Researcher: The target is a phosphotyrosine protein phosphatase I domain-containing protein from Cyanophyceae: MKNVMFVCQESTYSKMAEAWMHKLSDKQIHVSSSYLGMSQINAHCVSVMDEVDLDIRNIDGQPLNNFNPKSFDTVIVLSNNKVELDDEWMLRRTFDEWSLPQADDESLDSFRQVRDAIRDRVELLLMLHAC

The starting antibody Fv, numbered sequentially along each chain, is: VH: EVQLQQSGAELARPGASVKLSCKASGYTSTLNVMQWVKQRPGQGLEWIGAIIFINGRARYIQNFKGKATLTADKSSSTAYMQLSSLASEDSAVYYCARKDADPEENNTTYWGQGTSVTVSS VL: DIVMTQSPASLSMAIGEKVTIRCITSTDVWSYVNWYQQKPGEPPKLLISEDGIRAPGVPSRFSSSGYGTDFVFTIENMLSEDVADYYCLQKDRFPLTFGGGTKLEIK

Co-folded model of the target and the binder:
């Protein structure tokens, strides 16, 4: 696992995953963030990531179509709904979809749950790669 | 070059606990995961669990939850496994193993020499 | 947990013959199967990782194929030094699980 693409519907969850991947791998994995829909950053997500000293404001998320699929060996979709990508993305060496807890805009704790779920998933991916 | 040095053989009574160690040398990456494996005499390999050094979080197979506790000391590059409430079925050789994690290459796995644990009645 | 059904449990082969060992997984593990060799009194040694990739220094007579649930490990032209126990391991998800092992002997 050398080049990882995180894909979400809106840009925030993929940026959270990138920040965790950089922290937990000590920046030894090349990571990119992408989105399929509109680029939106959720202020609650920024706030809960700040609580763990991870600043996602400077992560450069881009539309998935801006990337060459052949540059990535690992593709992870962060969505609670099934997402259909072009075959070249789904045929990467590793392709997976992660289900995440549902967030509630009126509950900051629901965003902490999403933050920690992403952390746990990234940690598992790194541990399995190291096995 | 990575080397794994495991602690010496243990002789224990039923109901006691032992703490095994596995020290890594020649490897300084923070993406470090240590696995633990059990092998009873004349039997196959059993995966116990793995621990990541960066935050000390561990995963276990169900049979070892409550039996084994994995910890790690990042500063000394040493992983530990404590086995509690020892019984005769815990008599085995215990191995630690660690992948040489160069993200640019397909790496090999290094194994410790094994630690023999004998539980005598 | 994923059950790894490894066969045969033991195998006697002559020098120069082809060795075939199989692992069947209880669920799809894509390509995430490792193969280990263990000689008497020694720790296990990784031979092959996911996608059939040989570990450094492992001879080309060792190979693996398979995807999903059916995996085959092969030794072309068996040598006396290949007498060992062999294990598959899935690493698609925690907990990792070993196959039951195959004892390989010279006929």
């Amino acid at each position: 696992m050398k080049n990882v693409m995180f894909v979400c519907q809106e840009s925030t969850y993929s940026k959270m995953a990138e920040a965790w991947m950089h922290k937990l791998s000590d920046k030894q994995i090349h990571v990119s963030s992408s989105y399929l829909g509109m680029s939106q950053i959720n202020a609650h997500c920024v706030s809960v990531m700040d609580e763990v000293d991870l600043d996602i404001r400077n992560i450069d998320g881009q539309p998935l179509n801006n990337f060459n699929p052949k540059s990535f060996d690992t593709v992870i979709v962060l969505s609670n709904n099934k997402v259909e990508l072009d075959d070249e993305w789904m045929l990467r060496r590793t392709f997976d979809e992660w289900s995440l807890p549902q967030a509630d805009d009126e509950s900051l704790d629901s965003f902490r749950q999403v933050r920690d779920a992403i952390r746990d998933r990234v940690e598992l991916l790194l541990m399995l790669h190291a096995c | 070059e990575v080397q794994l040095q495991q602690s010496g053989a243990e002789l224990a009574r039923p109901g006691a606990s032992v703490k095994l160690s596995c020290k890594a040398s020649g490897y300084t990456s923070t993406l470090n995961v240590m696995q633990w494996v059990k092998q009873r005499p004349g039997q196959g390999l059993e995966w116990i669990g793995a621990i990541i050094f960066i935050n000390g979080r561990a995963r276990y197979i169900q049979n070892f939850k409550g039996k084994a506790t994995l910890t790690a000391d990042k500063s000394s590059s040493t992983a530990y496994m404590q086995l509690s409430s020892l019984a005769s079925e815990d008599s085995a050789v215990y191995y630690c193993a660690r992948k040489d994690a160069d993200p640019e290459e397909n790496n090999t796995t290094y194994w410790g020499q094994g630690t023999s644990v004998t539980v005598s009645s | 947990d994923i059950v790894m059904t490894q066969s045969p449990a033991s195998l006697s082969m002559a020098i120069g013959e082809k060795v075939t060992i199989r692992c069947i997984t209880s669920t799809d593990v894509w390509s995430y199967v490792n193969w280990y060799q263990q000689k008497p009194g020694e720790p296990p040694k990784l031979l092959i990782s996911e996608d059939g990739i040989r570990a450094p220094g492992v001879p080309s007579r060792f190979s693996s194929s398979g995807y999903g649930t059916d995996f085959v490990f092969t030794i072309e032209n068996m040598l006396s030094e290949d007498v060992a126990d062999y294990y598959c391991l899935q690493k698609d998800r925690f907990p990792l699980t070993f196959g039951g092992g195959t004892k390989l002997e010279i006929k």

Modeller: All structures and binding effects here come from computation rather than measurement.

Researcher: The first trial is heavy-chain L31→H, replacing a leucine that rests against target L126. What happens?

Modeller: Predicted affinity falls sharply. The variant cannot be placed reliably, so its contacts are unknown. A polar histidine probably suits that hydrophobic neighbour poorly. The starting design remains the template, our best so far.

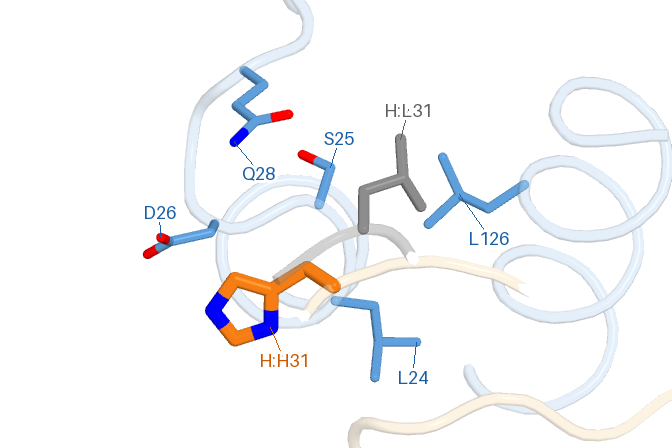
Heavy-chain L31→H, overlaid on the earlier pose, with the old side chain gray, the new orange, and target L24, S25, D26, Q28 and L126 blue. Here and below, any dashes link polar atoms that lie close in one sampled model; only those that persist from model to model count as bonds in the text.

Researcher: What about light-chain D92→N? The aspartate only grazes target L128.

Modeller: The modelled interface improves, and this becomes the template. Asparagine is equally peripheral. Heavy-chain A50 gains contact with target M127, and heavy-chain I54 with target K23 and D26, while light-chain F94 loses target M127 and L128. These shifts don't clearly explain the gain.

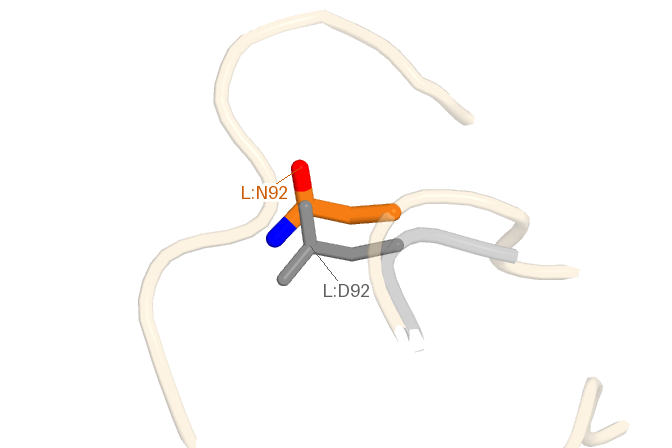
Light-chain D92→N, with no target residue close enough to draw.

Researcher: Next come heavy-chain A101→E and light-chain F94→L. The alanine brushes target Q28, and the phenylalanine contacts target L124.

Modeller: The pair is predicted to stabilize the complex, and both are kept. Leucine nestles against target L124, M127 and L128, while glutamate skims target M1 and H129. Leucine may fit that hydrophobic patch better than a rigid ring, though neither change is tested alone.

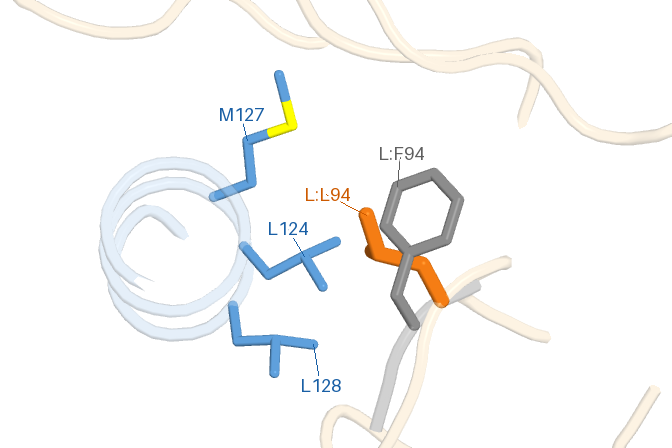
Light-chain F94→L beside target L124, M127 and L128.

Researcher: And light-chain W30→S, Y32→F and L96→V? The tryptophan has no steady contact, the tyrosine hydrogen-bonds to target T94 and the R93 backbone, and the leucine meets target C131.

Modeller: Predicted affinity rises, so all three join the template. Serine also lacks a steady partner, phenylalanine loses the hydrogen bonds, and valine still meets target C131. The contacts leave the gain unexplained, but the tyrosine hydroxyl seems dispensable.

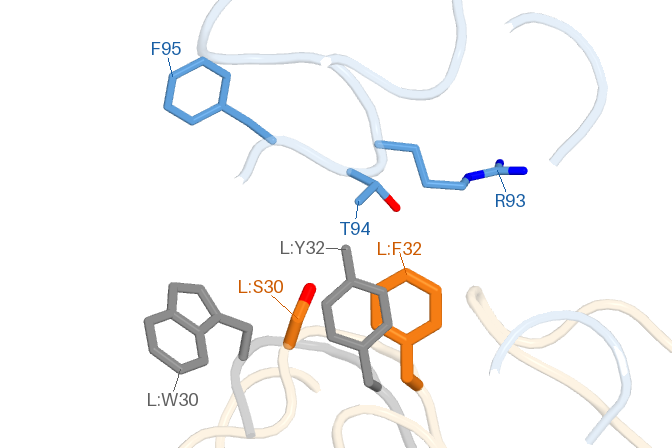
Light-chain Y32→F and W30→S with target R93, T94 and F95.

Researcher: Now heavy-chain N32→G and I52→T, with light-chain R93→S. The asparagine hydrogen-bonds to target L24's backbone, the isoleucine lies against target E123 and M127, and the arginine grazes target L128.

Modeller: The modelled interface deteriorates badly, and the template stands. Glycine has no steady contact, threonine scarcely reaches target M127, and serine stays peripheral. Losing hydrophobic cover over that methionine is a plausible cause, although glycine could also loosen its loop.

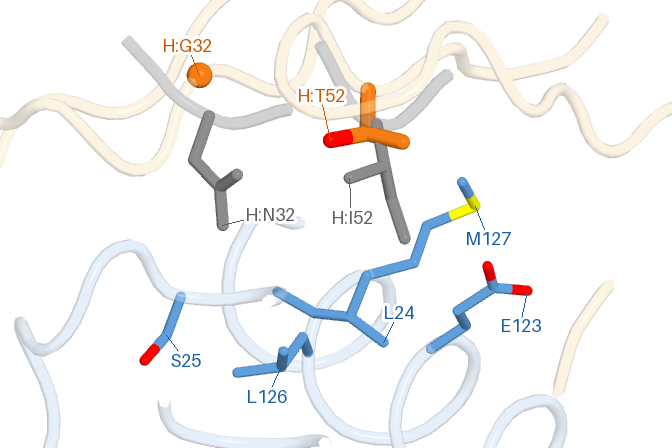
Heavy-chain I52→T and N32→G with target L24, E123 and M127.

Researcher: What of heavy-chain R57→I and A58→V? The arginine forms salt bridges with target D120 and E123, and the alanine brushes target M127.

Modeller: This variant is far less likely to bind, by the model, and is dropped. Isoleucine still touches target E123, and valine adds no contact. The likely cost is losing a positive partner for the acidic pair.

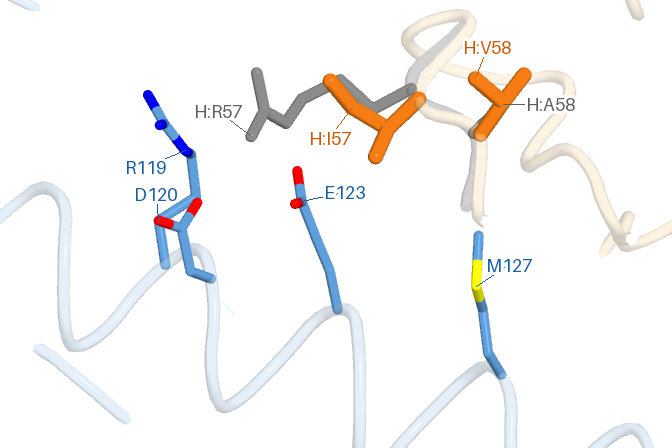
Heavy-chain R57→I and A58→V with target R119, D120, E123 and M127.

Researcher: Heavy-chain I52→V and R57→E revisit the isoleucine on target E123 and M127 and that salt-bridging arginine. How do they fare?

Modeller: They are predicted to diminish binding, so neither stays. Valine retains only target M127, and glutamate puts negative charge beside target E123. Repulsion and reduced packing may both contribute.

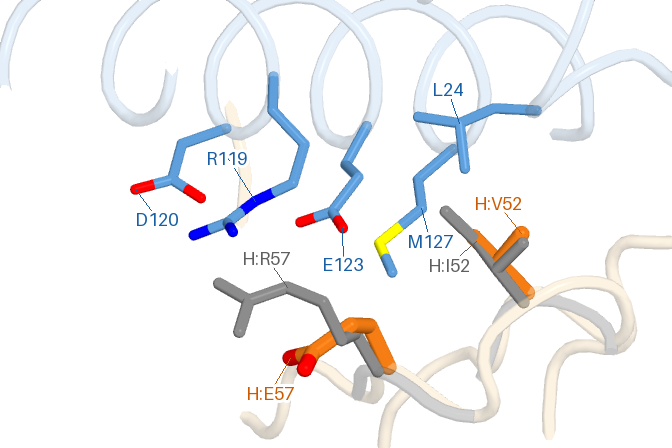
Heavy-chain R57→E and I52→V with target D120, E123 and M127.

Researcher: Next are heavy-chain T30→I and K99→R, with light-chain V96→Q. The threonine touches target D26, and the valine target C131. The lysine lies along target H129 and A130, hydrogen-bonding to the former's backbone.

Modeller: Predicted affinity falls steeply, leaving the template unchanged. Isoleucine shifts to target Q28, arginine shifts to target A130 and C131, and glutamine stays on target C131. Light-chain K91 loses its hydrogen bond there. Larger side chains may crowd the target's C-terminus, but no single change can be blamed.

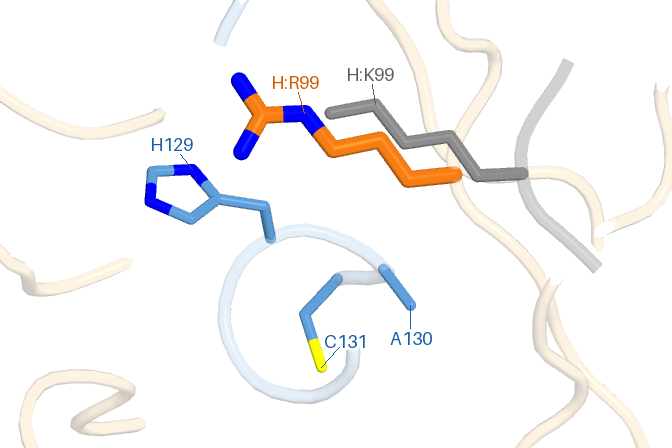
Heavy-chain K99→R beside target H129, A130 and C131.

Researcher: And light-chain K91→L alone? This lysine contacts target C131 and hydrogen-bonds to its backbone.

Modeller: It is predicted to destabilize the complex and is discarded. Leucine keeps the contact without the bond, and a new salt bridge from light-chain E50 to target R93 doesn't compensate. Since C131 ends the target sequence, lysine's charge may suit the terminal carboxylate.

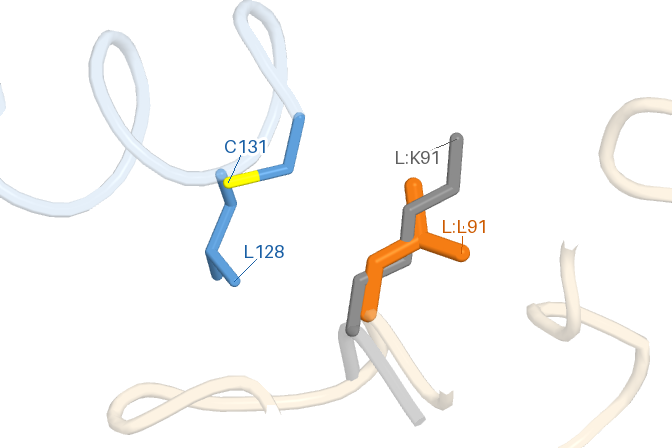
Light-chain K91→L with target L128 and C131.

Researcher: What does heavy-chain I54→Y do? The isoleucine sits against target L24 and D26.

Modeller: The modelled interface deteriorates, so isoleucine stays. Tyrosine contacts target K23 and L24, heavy-chain N55 loses target L24, and light-chain K91 loses its hydrogen bond. The bulky ring may nudge the antibody out of position.

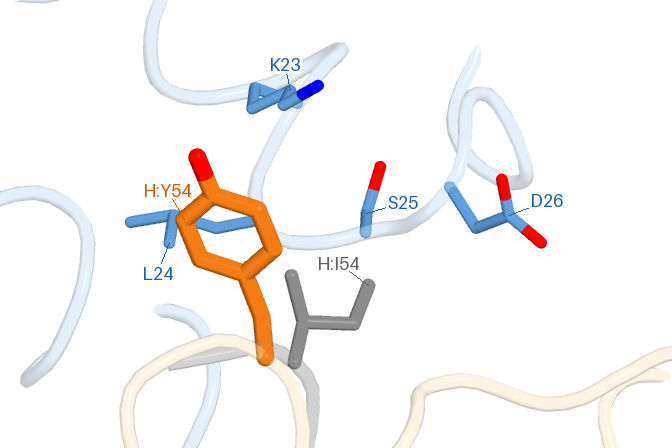
Heavy-chain I54→Y with target K23, L24, S25 and D26.

Researcher: Then heavy-chain Q35→F with light-chain F32→R? The glutamine contacts target C131, and the phenylalanine skims target R93 and T94.

Modeller: Predicted affinity holds about level, and the template is retained. Both replacements keep those contacts. Additions elsewhere, including a salt bridge from heavy-chain R59 to target D120, bring no net benefit. These positions may be tolerant, or the effects may cancel.

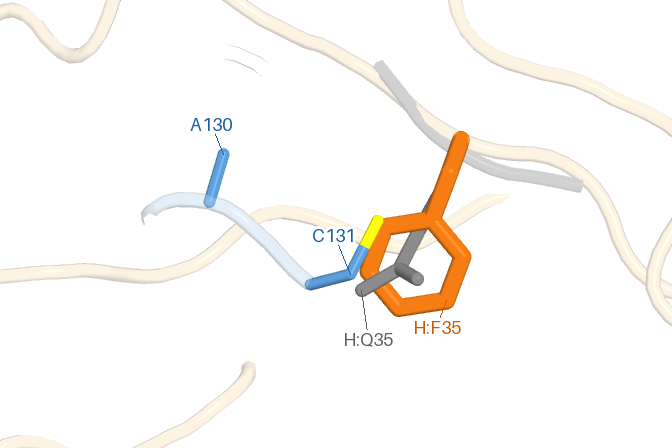
Heavy-chain Q35→F beside target A130 and C131.

Researcher: How about heavy-chain N32→D, at the asparagine bonded to target L24's backbone?

Modeller: It is about as likely to bind, by the model, and isn't adopted. Aspartate makes no steady contact, suggesting that the bond matters little and doesn't by itself explain the earlier loss involving glycine.

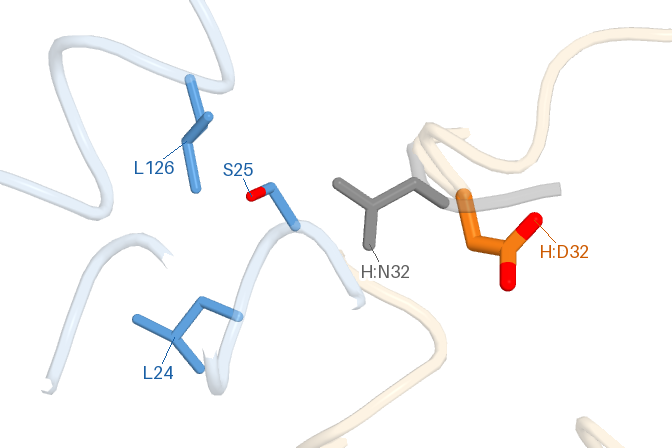
Heavy-chain N32→D with target L24, S25 and L126.

Researcher: Now heavy-chain V33→N and light-chain L94→F. The valine touches target M127 and A130, and the leucine spans target L124, M127 and L128.

Modeller: Predicted affinity falls, and neither is kept. Asparagine holds only target A130, and phenylalanine only target L124. New polar contacts elsewhere apparently cannot replace the hydrophobic packing, consistent with the earlier gain when leucine came in.

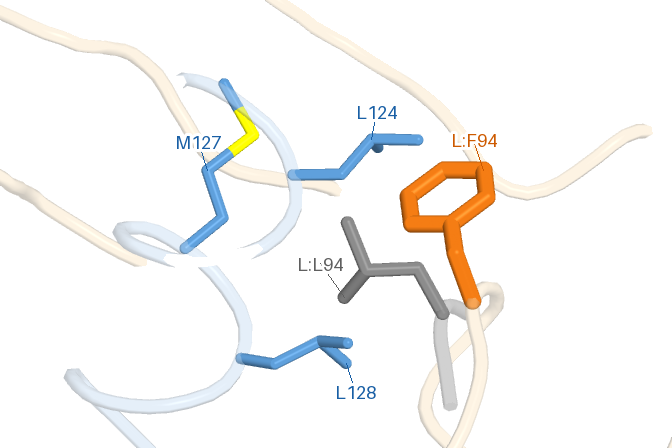
Light-chain L94→F beside target L124, M127 and L128.

Researcher: What about heavy-chain N32→R and E101→D, with light-chain V96→A? The old residues contact the target's L24 backbone, H129 and C131, respectively.

Modeller: Predicted binding is essentially unchanged, and the template stays. Arginine meets target S25, aspartate brushes target Q28, and alanine hardly reaches target C131. New hydrogen bonds from heavy-chain Q35 and the heavy-chain P103 backbone may offset the lost contacts.

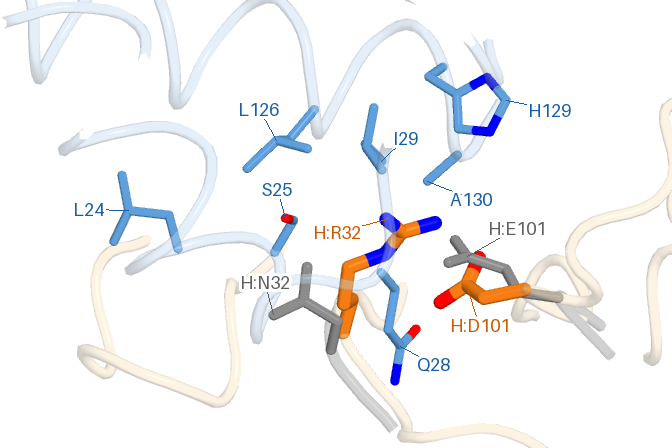
Heavy-chain N32→R and E101→D with target L24, S25, Q28 and H129.

Researcher: And heavy-chain R59→Q? The arginine salt-bridges target E123, hydrogen-bonds to target D120's backbone, and lies across target L124 and M127.

Modeller: Predicted affinity barely moves, so the template is unchanged. Glutamine keeps the packing but loses both polar links, suggesting that this charge is dispensable. Light-chain K91 also loses its hydrogen bond, so that bond alone may not explain the lysine's value.

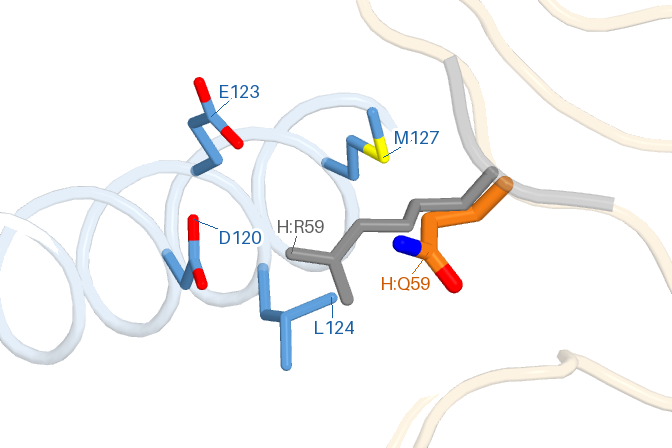
Heavy-chain R59→Q with target D120, E123, L124 and M127.

Researcher: What about heavy-chain N55→S with light-chain F32→I? The asparagine touches target L24 and hydrogen-bonds to target E123, while the phenylalanine grazes target R93 and T94.

Modeller: Together they are predicted to diminish binding and are dropped. Serine keeps the bond but loses target L24, and isoleucine skims only target R93. Light-chain K91's hydrogen bond moves to target H129. The lost packing may contribute, though the changes aren't separated.

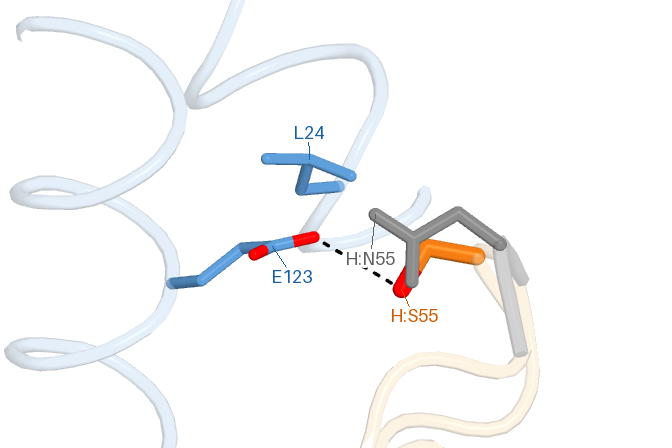
Heavy-chain N55→S with target L24 and E123.

Researcher: Which design is best overall?

Modeller: The template from the fourth trial, carrying heavy-chain A101→E and light-chain W30→S, Y32→F, D92→N, F94→L and L96→V. Its interface is confidently modelled, and its predicted affinity is far above the start's: VH: EVQLQQSGAELARPGASVKLSCKASGYTSTLNVMQWVKQRPGQGLEWIGAIIFINGRARYIQNFKGKATLTADKSSSTAYMQLSSLASEDSAVYYCARKDEDPEENNTTYWGQGTSVTVSS VL: DIVMTQSPASLSMAIGEKVTIRCITSTDVSSFVNWYQQKPGEPPKLLISEDGIRAPGVPSRFSSSGYGTDFVFTIENMLSEDVADYYCLQKNRLPVTFGGGTKLEIK

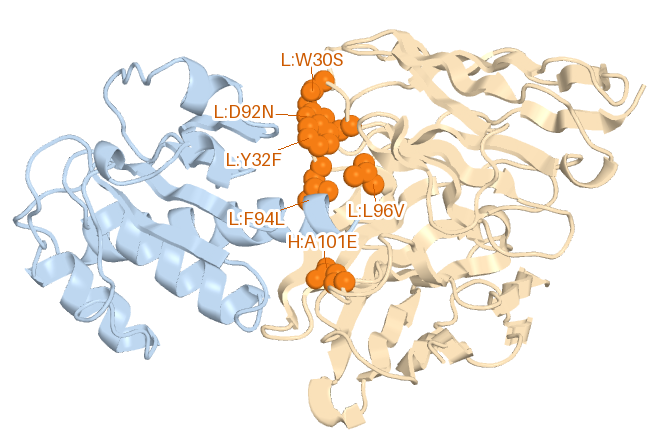
The final complex, with the target pale blue, the antibody pale orange and the changed side chains as orange spheres.

Researcher: So what does this target want from a binder?

Modeller: The predictions favor aliphatic side chains around target L124, M127 and L128, supplied by light-chain L94 and heavy-chain V33 and I52. They favor positive charge at heavy-chain R57, facing target D120 and E123, and lysines at light-chain K91 and probably heavy-chain K99, near the target's C-terminus. Heavy-chain I54 and N55 suit target L24, and heavy-chain L31 is preferred to histidine. Several of these preferences are inferred from combined changes.

Heavy-chain positions 32 and 59 appear more forgiving. The predictions argue against polar replacements at heavy-chain positions 33 and 52, negative charge beside target E123, aromatic bulk at heavy-chain position 54 or light-chain position 94, and possibly crowding around target C131.